# Reshaping a minibinder against a Dabb family protein

The starting design was a helical minibinder of 67 residues, set against a Dabb family protein from Saccharopolyspora. All structures and binding effects described here were predicted by computer, and none was measured in a laboratory.

Target sequence: MKHRVHPQDGEVLMTLQHVVAFRFGNEPTDDQLAEMRAGIESLTTIGEARTIRFGPDLTGQRTRGYSHLLLMEFDDEQSLQRYQRDPVHQRFAAWIAAHDVTLLVFDYHLDDRTIIWPKD

Starting binder: SSSIVEEKLRELLRAAEEGNDPEEVRQALAELLEALSDDDFDRVREEIRERLKNSPFGGEILDYLFQ

Backbone model:
Amino acid sequence: MKHRVHPQDGEVLMTLQHVVAFRFGNEPTDDQLAEMRAGIESLTTIGEARTIRFGPDLTGQRTRGYSHLLLMEFDDEQSLQRYQRDPVHQRFAAWIAAHDVTLLVFDYHLDDRTIIWPKD
Amino acid sequence: SSSIVEEKLRELLRAAEEGNDPEEVRQALAELLEALSDDDFDRVREEIRERLKNSPFGGEILDYLFQ
């Protein structure tokens, strides 16, 4: 008989990782960063993201001017799409567009094909 | 699908098709995004994708929609 494939203990978490890097056209003031943080906090009211993480790059030296990173985790693409069409998200996007902020957006699946577990 | 959304979309498309000025495009985009509802989102996205597929601004505009 063929060998059996045994399920591993612990289910691999199947999520979509949504990563946004921000590059300001001009160095942001403390007030502008506070507005941005408030906008990001408002994204929690949409209720789709499992986690939201936002913060500055540690050194600011190797990111080609991108200074801040937003990391969000969603159940799947449909959850991300509901988040993106939500008016709260669109108001945040409008603020970004109005304040000379350049984006880099990267999405990938966290699954058993992308997780690389350390070996003993 | 309000007449305000259609007006803002028309202005964005004009700015993107005519312009070398990224700031004008971003301001027009900000105004559209302020007016946009979830009912209009898919239609507006598709029109931007089709009308600006050969424009250097098309990809950037979509990045703001999908951030």

The binder's second helix laid Leu29, Ala30 and Leu33 across a helical patch of target alanines: Ala93, Ala94, Ala97 and Ala98. From the third helix, Phe41 rested against target Gln84, Arg85 and Gln90. Near the binder's end, Tyr64 and Gln67 met a hydrophobic surface including target Ile96 and Leu103. Salt bridges joined binder Arg26 to target Asp100, and binder Asp42 to target Arg85.

Each trial altered the baseline, the best design so far, and was compared with it.

## Trial 1: E34K and Y64I

Together, E34K and Y64I came out far ahead in the prediction and were kept. Ile64 lost the tyrosine's contacts with target Val101 and Leu103, but retained Ile96 and Ala97 and added Ala93. Lys34 only grazed target Ala94, where glutamate had packed. Binder Arg26 traded its salt bridge for hydrogen bonds to the target backbone. The compact isoleucine may have fitted the helix better, though neither substitution was tested alone.

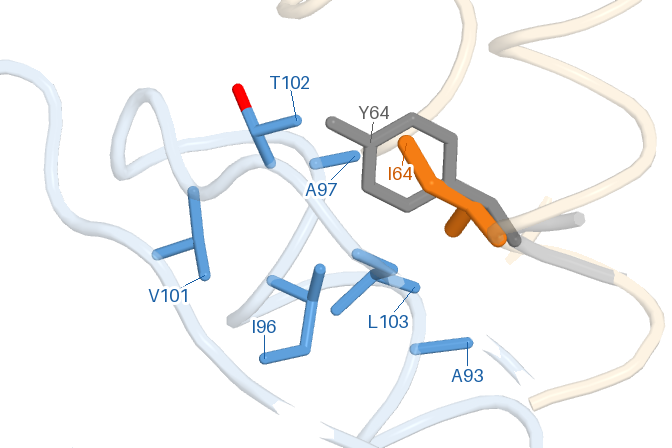
Y64I near target Ala93, Ile96, Ala97 and Leu103, with the old side chain gray, the new one orange and target residues blue. Each close-up shows one of several predicted models, with close polar atoms joined by dashes; the text follows the consensus of the predictions, so the two can differ.

## Trial 2: R26V, K34R and F66L

The combination of R26V, K34R and F66L was far inferior by the score. In the baseline, Arg26 hydrogen-bonded to the backbone of target Ile96, Ala97 and Val101, Lys34 brushed Ala94, and Phe66 met Gln84. The variant could not be placed reliably. Valine's side chain cannot make arginine's hydrogen bonds, but the cause remained uncertain.

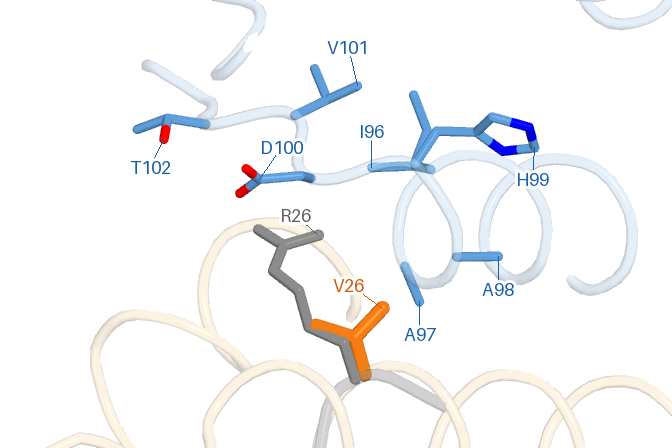
R26V laid onto the earlier design's pose, beside target Ile96, Ala97, Asp100 and Val101.

## Trial 3: L29I and A30L

L29I with A30L was predicted to weaken binding greatly. Leu29 had rested on target Ala97, and Ala30 on Ala94 and Ala98. No dependable binding arrangement emerged for the variant. Alanines let helices approach closely, so leucine at position 30 may have held them apart.

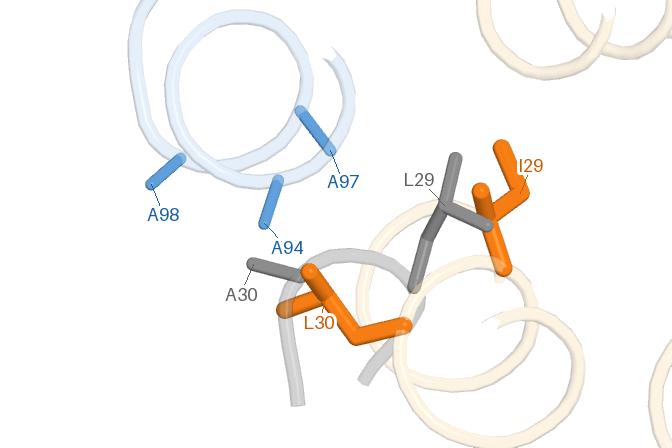
A30L and L29I beside target Ala94, Ala97 and Ala98.

## Trial 4: Q67M

On its own, Q67M was predicted to strengthen binding, and it entered the baseline. Like glutamine, Met67 touched target Phe92 and Leu103 and made a backbone hydrogen bond to His89. It also reached target Phe22, Ala93 and Ile96. A flexible, nonpolar side chain probably suited this greasy pocket better than a polar amide.

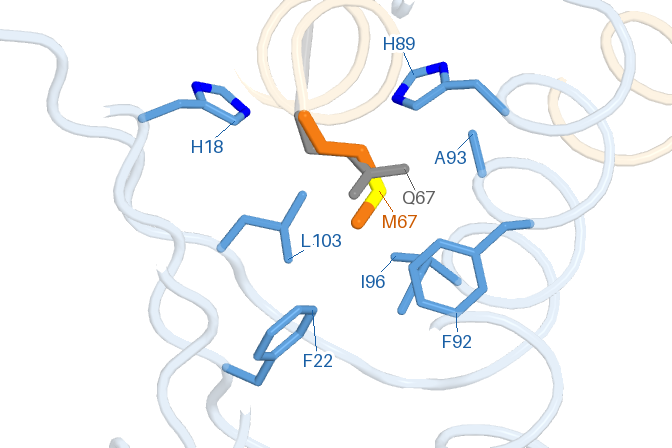
Q67M among target Phe22, His89, Phe92, Ile96 and Leu103.

## Trial 5: R26I, Q27F and L36T

The variant carrying R26I, Q27F and L36T fell far behind in the prediction. Ile26 lay against target Ala97, as Arg26 did in this baseline. However, Phe27 lost glutamine's hydrogen bond to the backbone of target Ala98, and Thr36 lost leucine's contact with Gln90. Binder Ala30 also slipped off target Ala94. Any of these losses could have contributed.

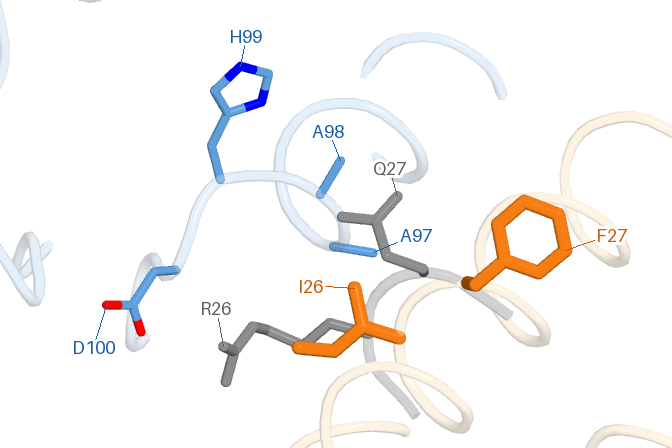
R26I and Q27F near target Ala97, Ala98 and Asp100.

## Trial 6: P22R, R26M and D38E

P22R, R26M and D38E were jointly superior by the score, and all were carried forward. Pro22 had made no lasting contact, whereas Arg22 formed a salt bridge with Asp100 in a target loop. Met26 only skimmed target Ala97, and Glu38 kept aspartate's contact with Arg85. The new charge pair was a plausible source of the gain, although it was not isolated.

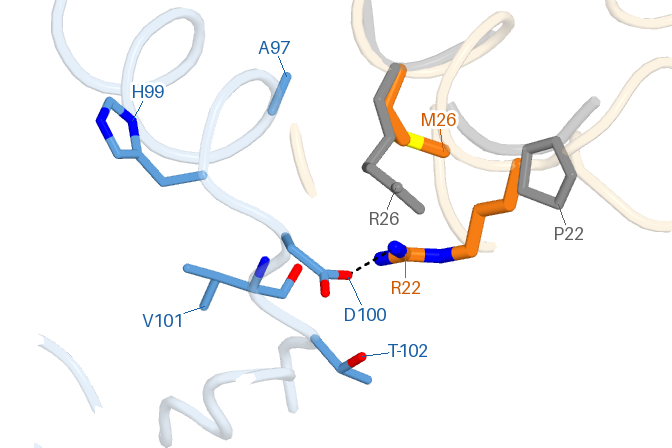
R26M and P22R near target Ala97, Asp100 and Thr102.

## Trial 7: K34Y, F41H and I64K

Introducing K34Y, F41H and I64K was predicted to be severely damaging, and the variant had no trustworthy placement. Lys34 had been marginal, but Phe41 had covered target Gln84, Arg85 and Gln90, and Ile64 had met Ala93, Ala97 and Leu103. Making both packing residues more polar may have been costly, especially with lysine's charge facing a nonpolar surface.

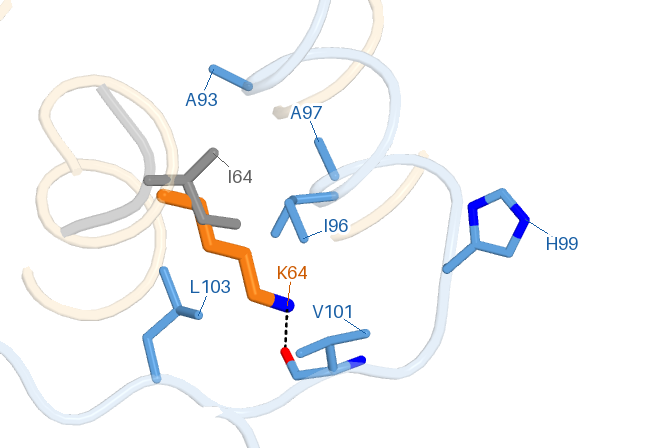
I64K with target Ala93, Ile96, Ala97 and Leu103.

## Trial 8: L33Y

L33Y was predicted to be tolerated, with no clear gain, so leucine stayed. Both side chains contacted target Gln90, Ala93 and Ala94. Elsewhere, hydrogen bonds to target Thr102 and Gln84 appeared while some packing disappeared, suggesting that the larger ring was accommodated through offsetting adjustments.

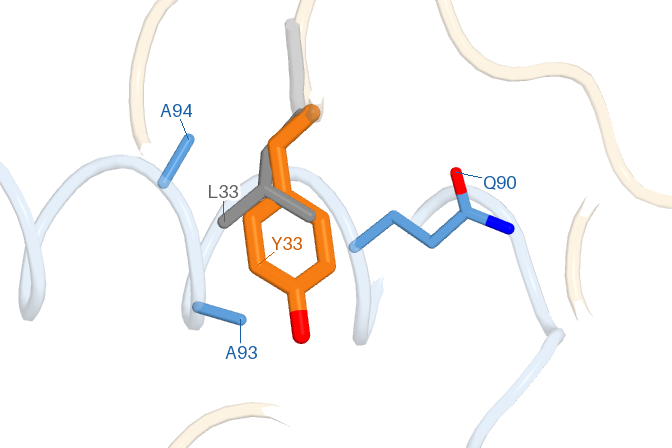
L33Y beside target Gln90, Ala93 and Ala94.

## Trial 9: M26F

M26F came out about level in the prediction and was not adopted. Methionine had grazed target Ala97, and phenylalanine made similarly faint contact with Ala97 and Ala98. The ring apparently found little surface to bury.

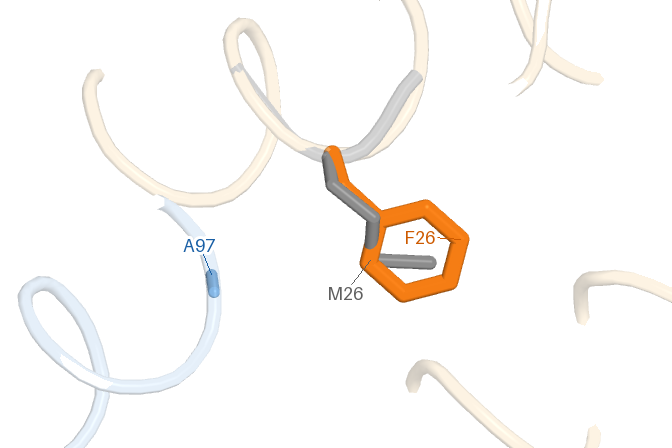
M26F next to target Ala97.

## Trial 10: D40E, R43G and D63N

D40E, R43G and D63N left the score essentially unchanged, and the baseline stood. Positions 40 and 43 had no persistent target contact before or after. Asn63 hydrogen-bonded to the backbone of target Leu103 and leaned on Val105, strand residues that aspartate had scarcely reached. Lost packing at binder positions 36, 38 and 41 may have cancelled any benefit.

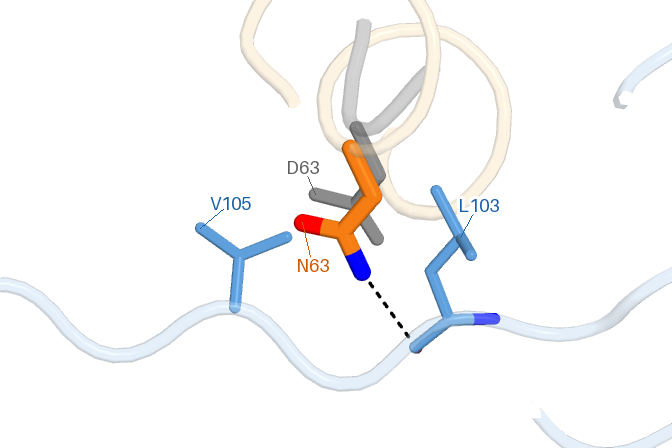
D63N beside target Leu103 and Val105.

## Trial 11: E38D

The reversion E38D was predicted to be neutral, so Glu38 remained. Either acidic side chain sat against the positively charged target Arg85. This suggested that the gain in trial 6 had come mainly from the other substitutions.

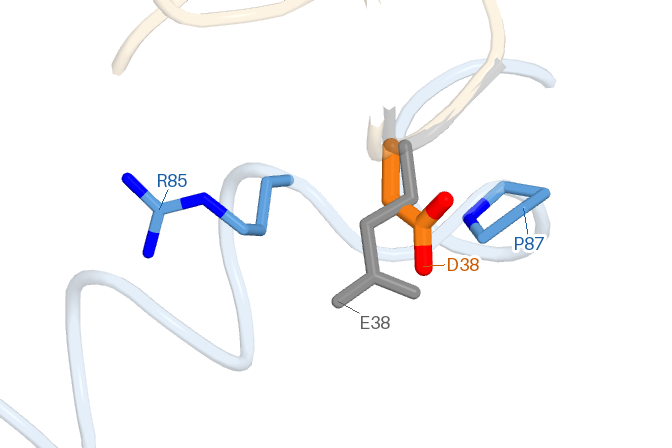
E38D near target Arg85 and Pro87.

## Trial 12: R22F and A30D

Pairing R22F with A30D was predicted to weaken binding sharply. Phe22 could not maintain the salt bridge to target Asp100. Asp30 hardly touched target Ala94 and Ala98, where alanine had nestled. Losing a charge pair and placing a carboxylate against methyl groups were both plausible penalties.

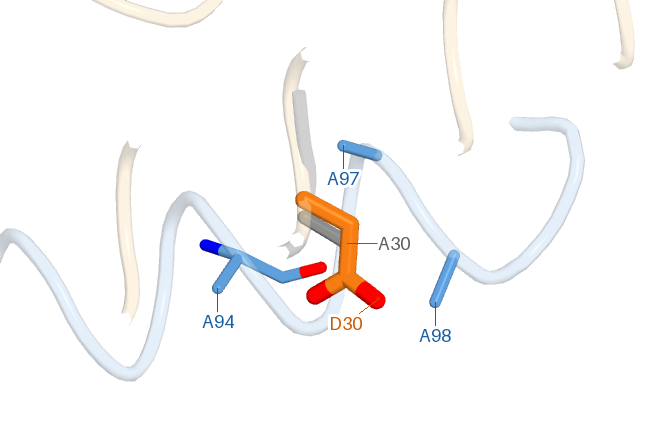
A30D facing target Ala94, Ala97 and Ala98.

## Trial 13: A30L and E38Q

With A30L and E38Q, the design was far inferior by the score. Leu30 still met target Ala94 and Ala98, while Gln38 kept Arg85 and added Pro87, so the contacts did not explain the drop. Removing the charge at position 38 may have mattered. Still, every variant replacing Ala30 had fared badly, hinting that its small size was valuable.

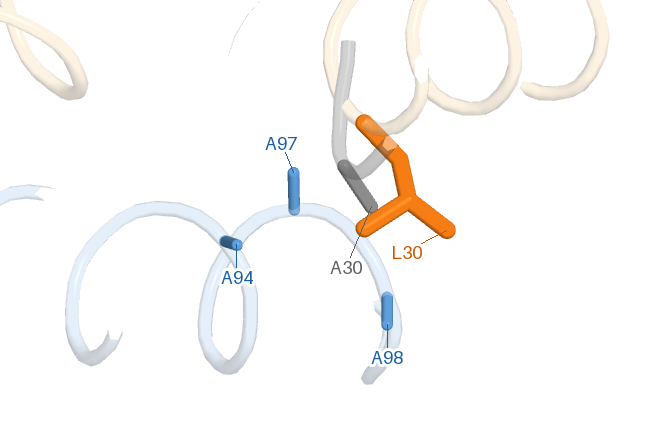
A30L opposite target Ala94, Ala97 and Ala98.

## Trial 14: L36M, F41Y and M67A

L36M, F41Y and M67A roughly tied with the baseline in the prediction and were not kept. Met36 loosened the contact with target Gln90, and Tyr41 lost it while retaining Gln84 and Arg85. Ala67 gave up methionine's pocket contacts, but its backbone hydrogen-bonded to target His18 and Tyr83. These bonds may have compensated for the lost packing.

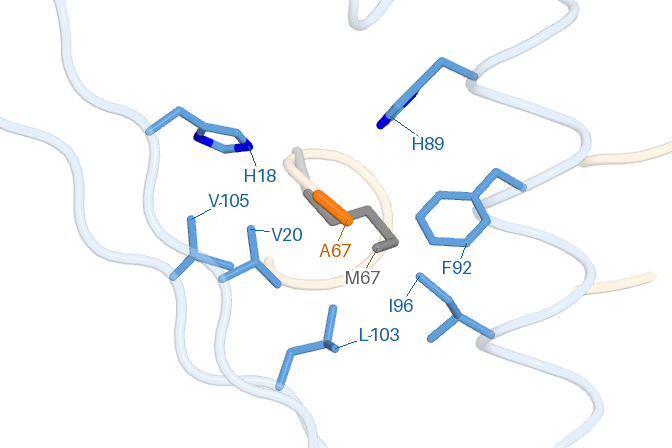
M67A among target His18, His89, Phe92, Ile96 and Leu103.

## Trial 15: M26Y and I64E

M26Y plus I64E came out far behind in the prediction. Tyr26 made fuller contact with target Ala97 than methionine had. Glu64 stayed against target Ala97 and Leu103 but lost Ala93. Since a ring at position 26 had been tolerated in trial 9, the likelier cost was stripping water from glutamate's charge on a hydrophobic surface.

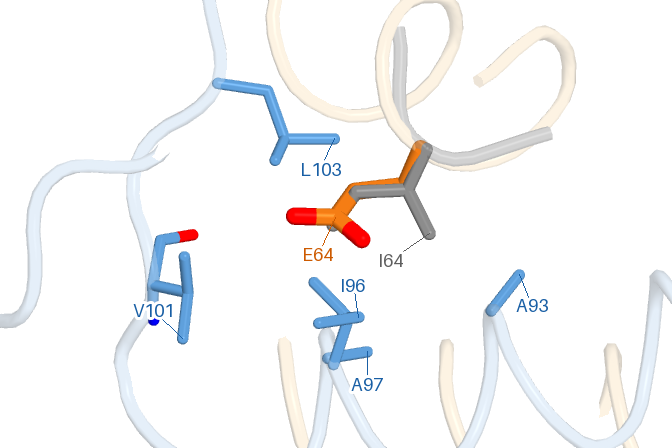
I64E near target Ala93, Ile96, Ala97 and Leu103.

## Trial 16: L36M, L65M and F66L

The set of L36M, L65M and F66L was predicted to be advantageous and became the baseline. Met36 lost leucine's contact with target Gln90, while Met65 made a backbone hydrogen bond to that residue, which Leu65 had only brushed. Leu66 preserved phenylalanine's packing and backbone bond with target Gln84, and binder Lys34 settled onto target Ala94. The fourth helix may have seated better, but no single substitution could be credited.

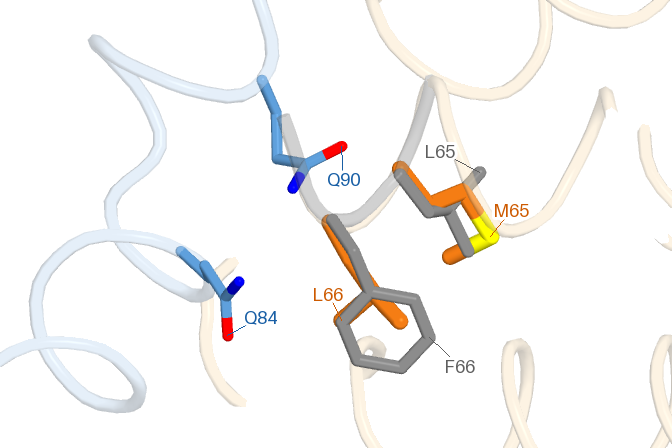
F66L and L65M beside target Gln84 and Gln90.

## The resulting design

The design from trial 16 was the best overall, far superior to the start by the score and with a confidently predicted interface. It carried P22R, R26M, E34K, L36M, D38E, Y64I, L65M, F66L and Q67M.

Final binder: SSSIVEEKLRELLRAAEEGNDREEVMQALAELLKAMSEDDFDRVREEIRERLKNSPFGGEILDIMLM

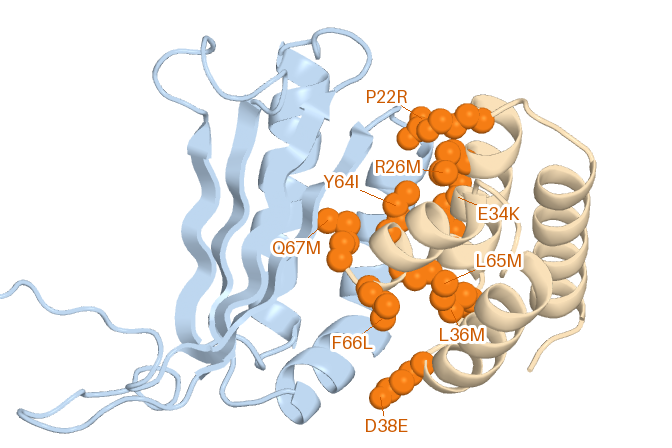
The final complex, with the target pale blue, the binder pale orange and side chains that differ from the start as orange spheres.

## What this target wants from a binder

The predictions favored a close, nonpolar fit over the target's alanine patch, with small Ala30 flanked by Leu29 and by leucine or tyrosine at binder position 33. Beside target Ile96 and Leu103, they favored a hydrophobic residue such as isoleucine at position 64. Methionine outperformed glutamine at position 67, although alanine was tolerated in one combination.

Around that core, the favored design paired binder Arg22 with target Asp100 and set acidic residues at positions 38 and 42 against target Arg85. Binder Gln27 supplied a hydrogen bond to target Ala98, and the backbone of binder residues 65 to 67 supplied others. Position 41 accepted phenylalanine or tyrosine, and position 26 methionine or phenylalanine.

The predictions argued against bulk or charge at position 30, either charge at position 64, and removing the polar contacts at positions 22 and 27. These cautions remain inferences, because each came from substitutions made in combination.